Scientist: What is the starting design, and how does it sit on the biofilm regulator BssR from Shigella flexneri?

The target sequence is: MFVDRQRIDLLNRLIDARVDLAAYVQLRKAKGYMSVSESNHLRDNFFKLNRELHDKSLRLNLHLDQEEWSALHHAEEALATAAVCLMSGHHDCPTVITVNADKLENCLMSLTLSIQSLQKHAMLEKA

The starting minibinder, 88 residues long, is: HLTEEEKEEVAELEAELEILDREYEGYYQITYRLNAIYQKVEASGDISEEEKQEIAQVLAAMMEKAAKAMNEVFARIRNVRKRIKEIQ

Folding the sequences together gives this model.
């Protein structure tokens, strides 16, 4: 089904973003800082995905149930919040940033729950 | 299947949803445009790294405020959608 392929593609993109966020958080907690370049790259990817999800959710919204619609919103919110967090940390020097790790962990948790909800709906549907 | 009173209530709620959807999209566009500004600032060769950091903090604060407003509107949309579902 055409709609099912778009849903699975979005889900895979969200899973990839979760992996990237989890890796960033792990390194941030281990090192205490990250490069500005790494943070900006991840931030740009999250905003790009957030925009794509927003545009696709508008097109798919009329055909989503309430739980799917809410899960997509929470994923969009988590990506945007994480992206803002990645640009708004403390700088010991111009090329280094220390972001709020607790805030990023909350975003990671929210993104994980959203993915689990979307996976549940994908597994229950048959083409 | 719905009574006339229920049909009228749903119509009022759907009209409210239309307004709320416009507000939600408005806040989204603010955050989108603020991100676009940041990308131009980041790419600029004419802005010092220290000034880029200062601008980033201002933009982030503005984006956080827009996101909070967006989430408040989302919560209202969710409640209105729930009410429509309860009637139908």
């Amino acid at each position: 089904m055409f709609v099912d392929r778009q849903r699975i593609d979005l889900l895979n993109r969200l899973i990839d973003a979760r992996v990237d966020l989890a890796a960033y958080v792990q390194l941030r907690k281990a090192k205490g800082y990250m490069s500005v370049s790494e943070s900006n790259h991840l931030r740009d990817n999250f905003f790009k995905l957030n925009r794509e999800l927003h545009d696709k959710s508008l097109r798919l919204n009329l055909h989503l149930d309430q739980e799917e619609w809410s899960a997509l919103h929470h994923a969009e919110e988590a990506l945007a919040t994480a992206a803002v967090c990645l640009m708004s940390g403390h700088h010991d020097c111009p090329t280094v940033i220390t972001v709020n790790a607790d805030k990023l962990e909350n975003c990671l948790m929210s993104l994980t729950l959203s993915i689990q909800s979307l996976q549940k709906h994908a597994m229950l549907e048959k083409a | 299947h719905l009574t006339e009173e229920e049909k009228e209530e749903v119509a009022e709620l759907e009209a409210e949803l239309e307004i709320l959807d416009r507000e939600y999209e408005g806040y989204y566009q603010i955050t989108y445009r603020l991100n676009a500004i940041y990308q131009k600032v980041e790419a600029s060769g004419d802005i010092s790294e220290e000034e880029k950091q200062e601008i980033a903090q201002v933009l982030a604060a503005m984006m956080e405020k827009a996101a909070k407003a967006m989430n408040e509107v989302f919560a209202r949309i969710r409640n209105v959608r729930k009410r429509i579902k309860e009637i139908q």

Colleague: All the structures and binding effects we discuss are computed predictions, not measurements. The binder lays two helices against BssR. On helix 1, Y24, E25 and Y32 hydrogen-bond to target H73, H54 and R51 respectively. On helix 2, A60 and M63 meet a hydrophobic patch formed by target F47, V84 and M87, while F74, I77 and R81 gather around target W69. Each round mutates the best binder so far, the reference, and is compared with it.

Scientist: Round 1 combines Q39R and Q57E. Q39, on helix 1, grazes target R43 and D44. Q57, on helix 2, rests on target S88 and hydrogen-bonds to the G89 backbone. Does this pair do anything to binding?

Colleague: Yes, it greatly weakens predicted binding. No reliable pose emerges, so the new contacts are unknown. Arginine might be repelled by target R43, but either mutation could be responsible.

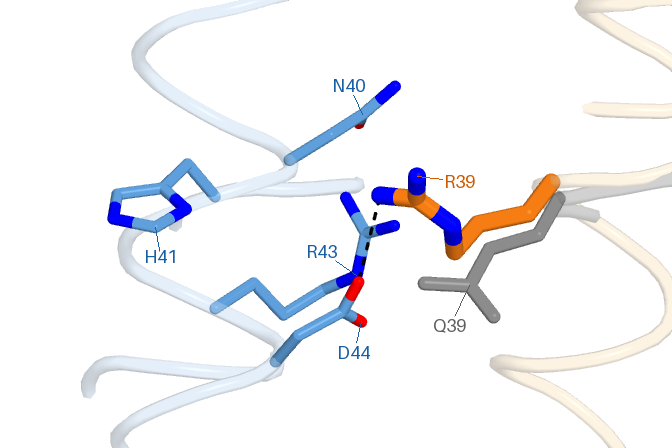
Q39R near target N40, H41, R43 and D44, with the old binder overlaid on the new pose, the old side chain gray, the new one orange and target residues blue. Only one of the repeated predictions is pictured each time, with dashes for its possible hydrogen bonds; the text counts only contacts that most of the models share.

Scientist: Round 2 pairs Y28A on helix 1 with R81V on helix 2. Y28 lies against target H54, and R81 against target W69. Good idea or bad idea?

Colleague: Bad idea; predicted binding drops sharply, and the binder's placement is uncertain. Shortening both side chains may remove support at two places, though their effects can't be separated.

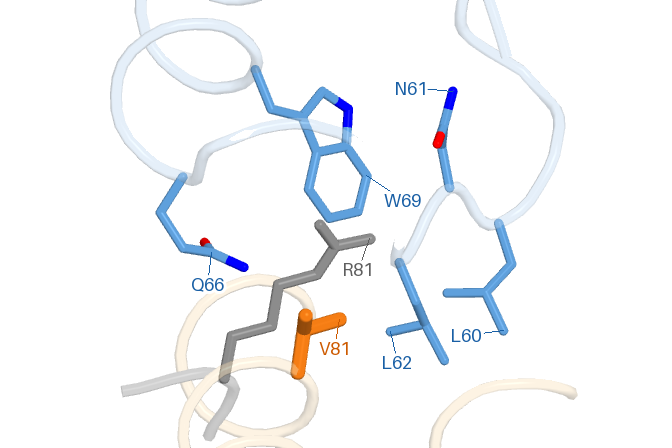
R81V with target L60, N61, L62, Q66 and W69.

Scientist: Round 3 is Y38F, on helix 1, where the tyrosine leans on target R43 and M87. Does it make the association less stable?

Colleague: No, the modelled association becomes more stable, and this is now the reference. F38 keeps both partners. Binder Q39 gains a hydrogen bond to target D44, while E42 and E49 lose their respective hydrogen bond to target N40 and contact with target P94. Only a hydroxyl is removed, so the methionine and the arginine's hydrocarbon stem probably prefer a less polar ring.

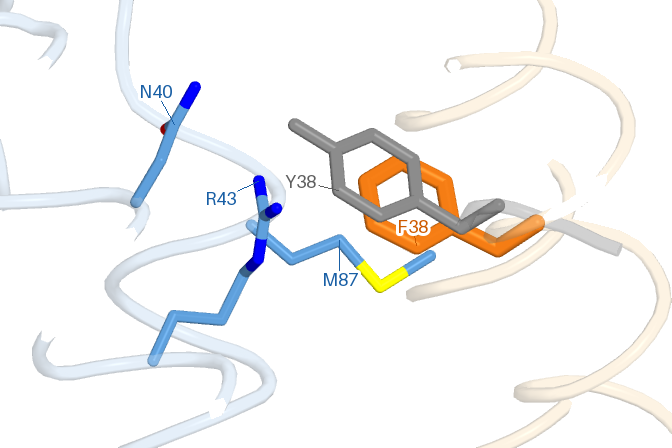
Y38F with target N40, R43 and M87.

Scientist: Round 4 makes Y28N alone, replacing the ring against target H54. Does binding change at all?

Colleague: Yes, it is predicted to be far weaker, with no dependable pose. A short polar amide may suit this spot poorly, and asparagine also tends to destabilize helices.

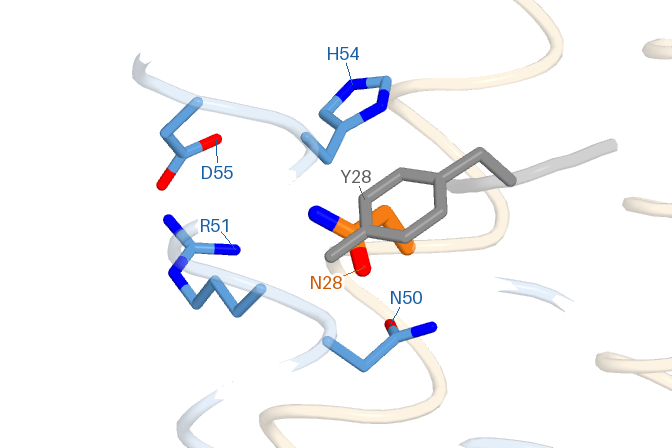
Y28N with target N50, R51, H54 and D55.

Scientist: Round 5 combines Q57Y and F74T on helix 2. In the reference, Q57 touches target S88 and bonds to its backbone, while F74 nestles among target W69, S70 and H73. Good or bad for binding?

Colleague: Bad; predicted affinity falls. Y57 finds no lasting partner, and the binder shifts so that T74 hydrogen-bonds to target H54. Binder Y24 leaves target H73 for R51 and H54. Losing the phenyl ring may permit that slide, but the slide needn't be what costs affinity.

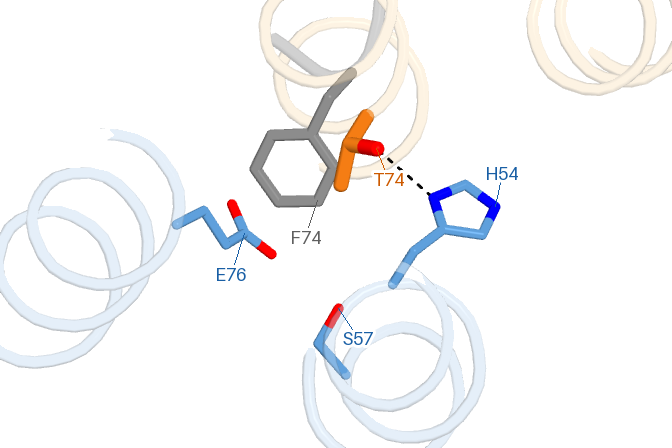
F74T with target H54, S57 and E76, the old binder overlaid on the new pose.

Scientist: Round 6 has Y28S and M63Q. Y28 contacts target H54, and M63 sits among target F47, V84 and M87. Is the association less stable?

Colleague: Yes, much less stable in the prediction, and no clear pose forms. Burying glutamine's amide in a hydrophobic patch is plausibly costly, although the serine could also explain it.

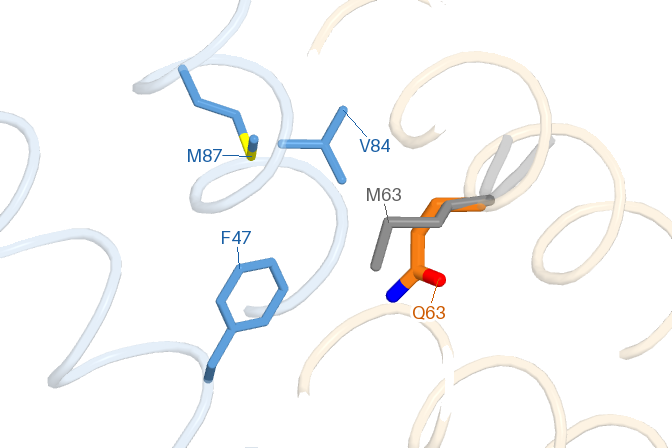
M63Q with target F47, V84 and M87.

Scientist: Round 7 is E42Q, on helix 1. The reference's E42 forms a salt bridge with target R43. Does removing the charge do anything?

Colleague: Not really, it's predicted to be neutral, so the reference stays. Q42 has no persistent contact, and binder Q57 lets go of target S88. New packing of Y24 on target H54 and N71 on target E77 may compensate, or the bridge may simply contribute little.

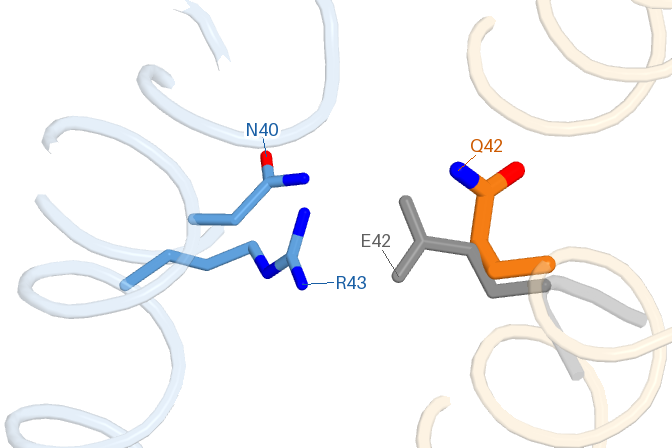
E42Q with target N40 and R43.

Scientist: Round 8 joins Y28D with A56W. Y28 rests on target H54, and A56, on helix 2, only brushes target M87. Good idea or bad?

Colleague: Bad idea; computed binding drops steeply. D28 makes a salt bridge with target R51 and W56 reaches target H91, but the pose moves, breaking the hydrogen bonds from Y24 and E25 to target H73 and H54. The new contacts apparently don't repay the disruption.

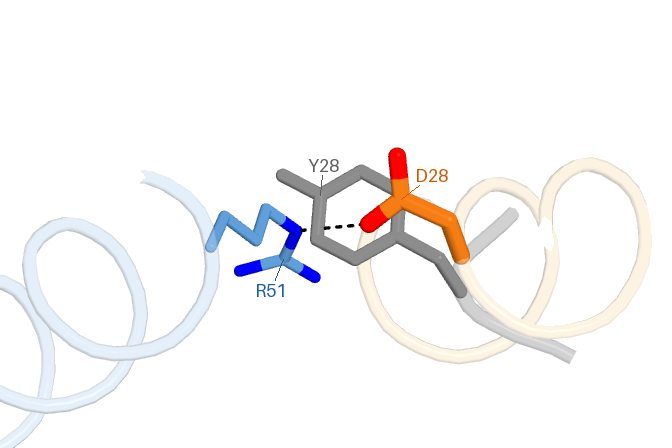
Y28D with target R51, the old binder overlaid on the new pose.

Scientist: Round 9 combines Y28A and F38Y, changing the rings that meet target H54 and target R43 and M87, respectively. Does that destabilize the association?

Colleague: Yes, it is modelled as less stable. A28 still touches target H54, and Y38 keeps its packing and adds a hydrogen bond to target N40. However, binder Y32 loses its bond to target R51, and E42 its bridge to target R43. Undoing round 3 may explain the decline, so alanine's share is unclear.

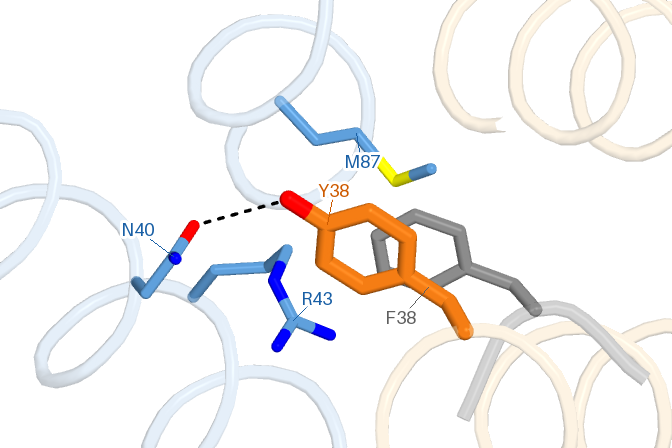
F38Y with target N40, R43 and M87.

Scientist: Round 10 puts N71E and F74K on helix 2. N71 hydrogen-bonds to target H73 and E77, and F74 lies against target W69, S70 and H73. Any effect on binding?

Colleague: Yes, predicted binding is far weaker, and the binder can't be placed reliably. Glutamate could repel target E77, and lysine may be a poor substitute for a ring beside target W69. Neither effect is isolated.

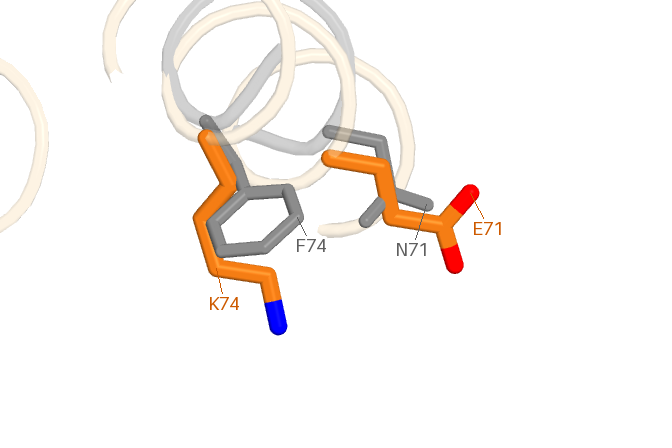
F74K and N71E, the old binder overlaid on the new pose, with no target residue near enough to draw.

Scientist: Round 11 pairs E64D with F74S. E64, on helix 2, touches target V84 and forms a salt bridge with target K103; F74 is the ring beside target W69. Good or bad?

Colleague: Bad; expected affinity drops. D64 keeps target V84 but loses the bridge, perhaps because aspartate is shorter. The binder also shifts, with S74 hydrogen-bonding to target H54 and Y24 leaving target H73. Either change could contribute.

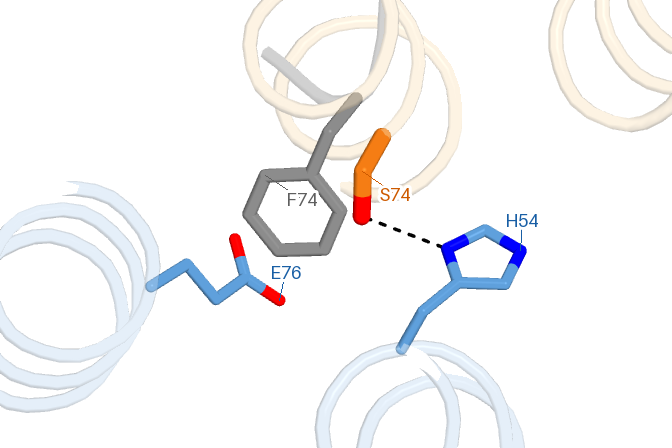
F74S with target H54 and E76, the old binder overlaid on the new pose.

Scientist: Round 12 is F38Q alone, at the contact with target R43 and M87. Does the complex become less stable?

Colleague: Yes, far less stable by prediction. Q38 retains only target M87, and binder Y32, Q39 and Q57 lose hydrogen bonds to the target. Together with the tyrosine comparison, this suggests the site favors a broad nonpolar face.

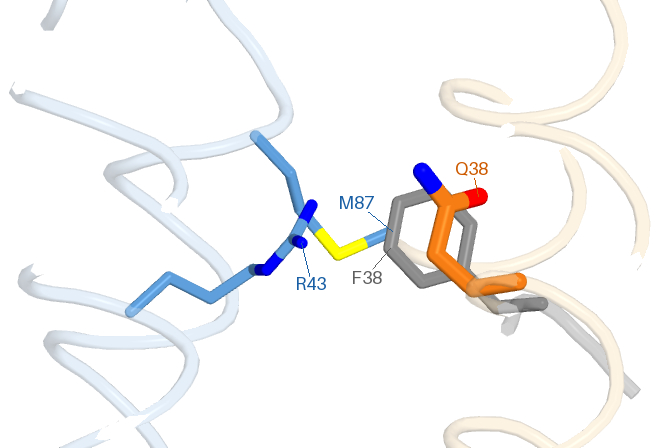
F38Q with target R43 and M87.

Scientist: Round 13 combines Q53T and F74L. Q53, on helix 2, touches and hydrogen-bonds to target H91, while F74 contacts target W69, S70 and H73. Do they alter binding?

Colleague: Yes, they greatly weaken it in the model. T53 bonds to the backbone of target H91, and the pose shifts, taking L74 to target H54 and L58. Hydrophobicity alone seems insufficient to hold the phenylalanine's place.

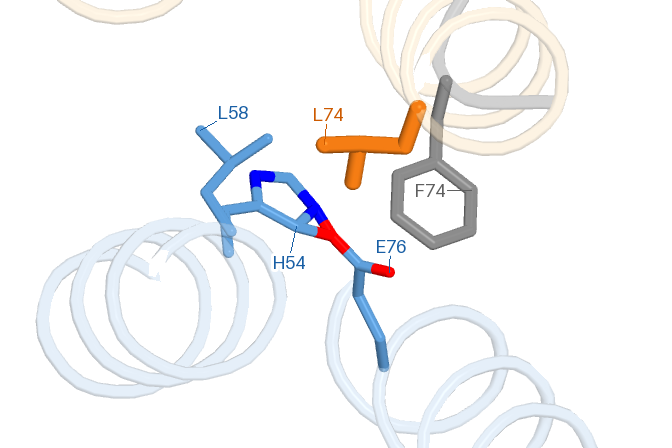
F74L with target H54, L58 and E76, the old binder overlaid on the new pose.

Scientist: Round 14 uses Q53T with F74T, changing those same contacts at target H91 and around W69. Good idea or bad?

Colleague: Neither, really. Predicted binding holds steady, and the reference is unchanged. T53 again bonds to the target H91 backbone. In a shifted pose, T74 hydrogen-bonds to target H54 and E25 forms a salt bridge with target R51. Only position 74 differs from round 13, so threonine beats leucine here, perhaps through its hydroxyl. Round 5's decline may therefore owe something to Q57Y, or Q53T may compensate here.

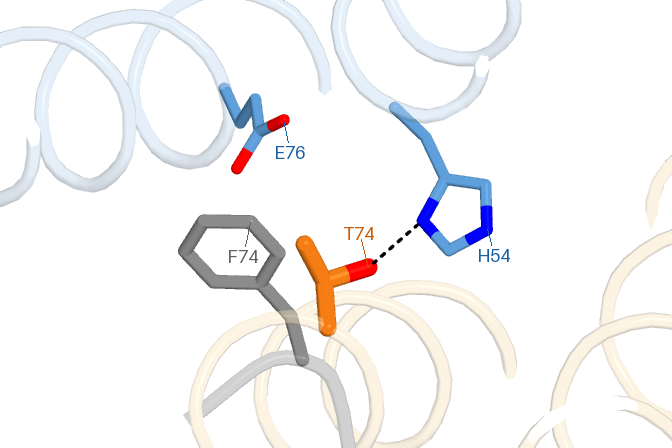
F74T with target H54 and E76, the old binder overlaid on the new pose.

Scientist: Round 15 brings N35Y and M70K. N35, on helix 1, touches target F47; M70, on helix 2, has no regular target partner. Is the association less stable?

Colleague: No, it is predicted to be slightly more stable, and both mutations join Y38F in the reference. Y35 lies against target F47 and R43 and hydrogen-bonds to R43 and D44, while K70 just skims target H73 and E76. Tyrosine's ring and hydroxyl seem suited to that mixed surface, but lysine near an acidic residue may help too.

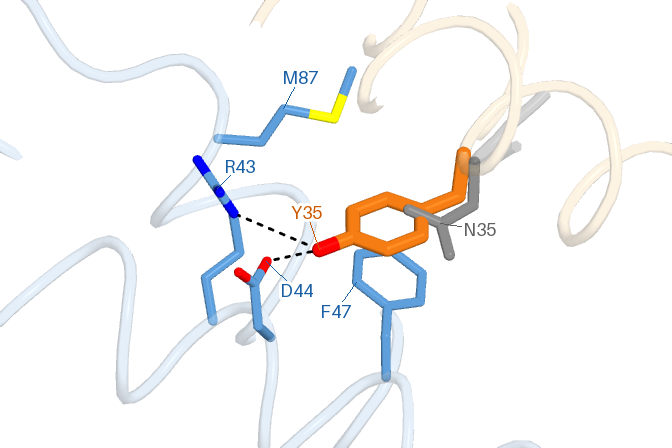
N35Y with target R43, D44, F47 and M87.

Scientist: Round 16 is R78M, on helix 2, where arginine only grazes target Q66 and S70. Does it do anything?

Colleague: Not really; computed binding is about the same, and it isn't kept. M78 settles against target Q66 and bonds to it through its own backbone. Binder I77 and R81 lose target W69, and M63 loses target F47, so gains and losses may cancel.

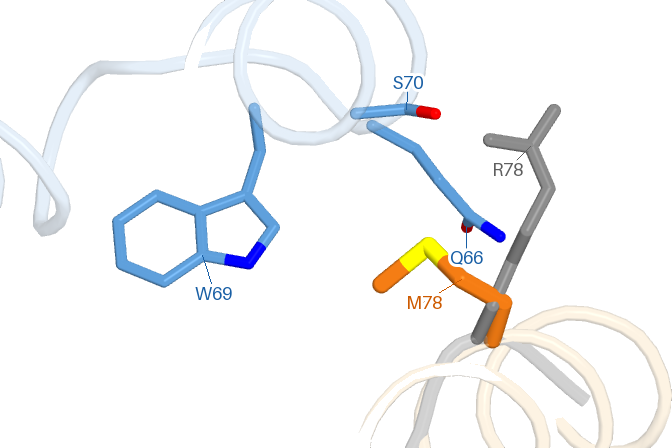
R78M with target Q66, W69 and S70.

Scientist: Round 17 pairs Y28A with K85R. Y28 sits against target H54, and K85, near the end of helix 2, makes no consistent contact. Good or bad?

Colleague: Good; predicted affinity rises slightly, making this the reference. A28 still meets target H54, and R85 brushes target Q66. Binder Y32 trades its hydrogen bond to target R51 for packing on H54, possibly covering for the missing ring. Neither mutation earns the credit alone, but tyrosine at 28 is dispensable in this background.

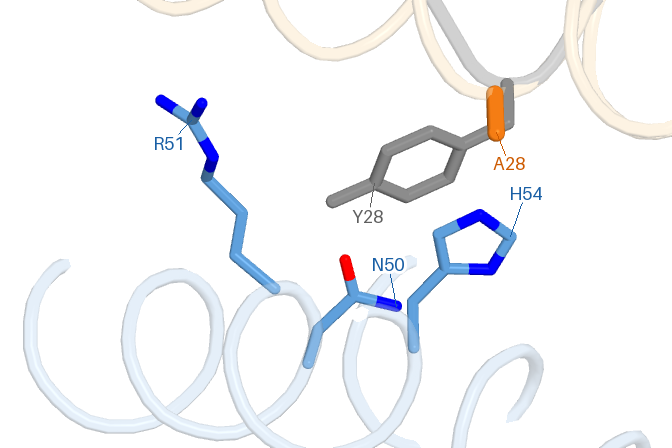
Y28A with target N50, R51 and H54.

Scientist: Round 18 is D21L, on helix 1, where aspartate has no lasting target contact. Does it make the association less stable?

Colleague: No, modelled stability is about the same, so the reference stands. L21 reaches target W69, and Y24 and E25 gain target L58. Binder K70 swaps a salt bridge with target E77 for a hydrogen bond to target H54, and N71 stops packing on E77. Those losses may offset the added hydrophobic contact.

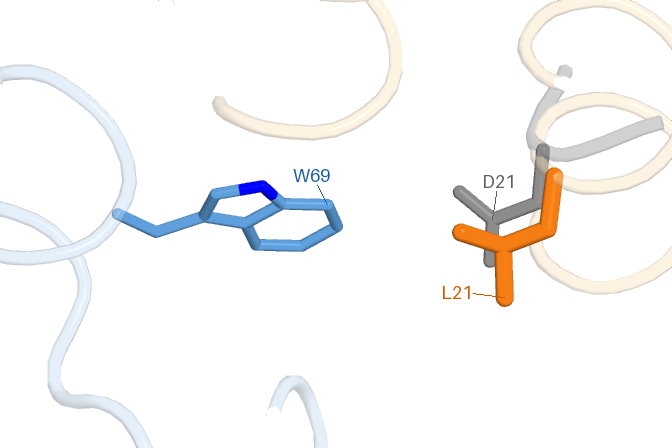
D21L with target W69.

Scientist: Which design ranks highest overall?

Colleague: The round 17 design, carrying Y28A, N35Y, Y38F, M70K and K85R. It has a confidently modelled interface and is predicted to bind far better than the start.

Its sequence is: HLTEEEKEEVAELEAELEILDREYEGYAQITYRLYAIFQKVEASGDISEEEKQEIAQVLAAMMEKAAKAKNEVFARIRNVRKRIREIQ

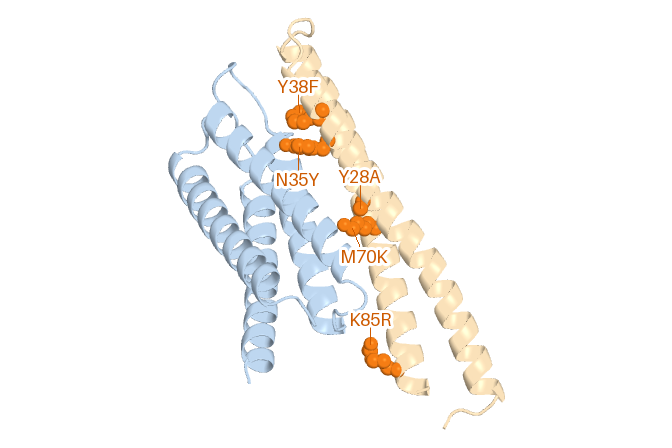
The whole final complex, with the target pale blue, the binder pale orange and side chains that differ from the start as orange spheres.

Scientist: So what does BssR want from a binder?

Colleague: The predictions most clearly favor phenylalanine at binder position 38, against target R43 and M87, over tyrosine and especially glutamine. Paired mutations suggest tyrosine at 35, spanning target F47, R43 and D44, together with lysine at 70, which forms salt bridges with target E76 and E77 in the final model. Position 28, beside target H54, accepts tyrosine or, in the right surroundings, alanine.

The favored design also keeps hydrophobic M63 in the target's F47, V84 and M87 patch, acidic E64 reaching target K103, and hydrogen bonds from Y24 and N71 to target H73, E25 to target H54, and Q57 to the target S88 backbone. Phenylalanine at 74, beside target W69, appears to set the pose: every variant replacing it shifts or loses that pose, although one with threonine holds its predicted affinity.

The predictions argue against small polar residues at 28 and, less certainly because the mutations come in pairs, against a polar residue at 63 or added charges at 39 and 57 or at 71 and 74. The mutations at 21, 42 and 78 rearrange contacts with little predicted effect, so judge any new contact alongside what it displaces.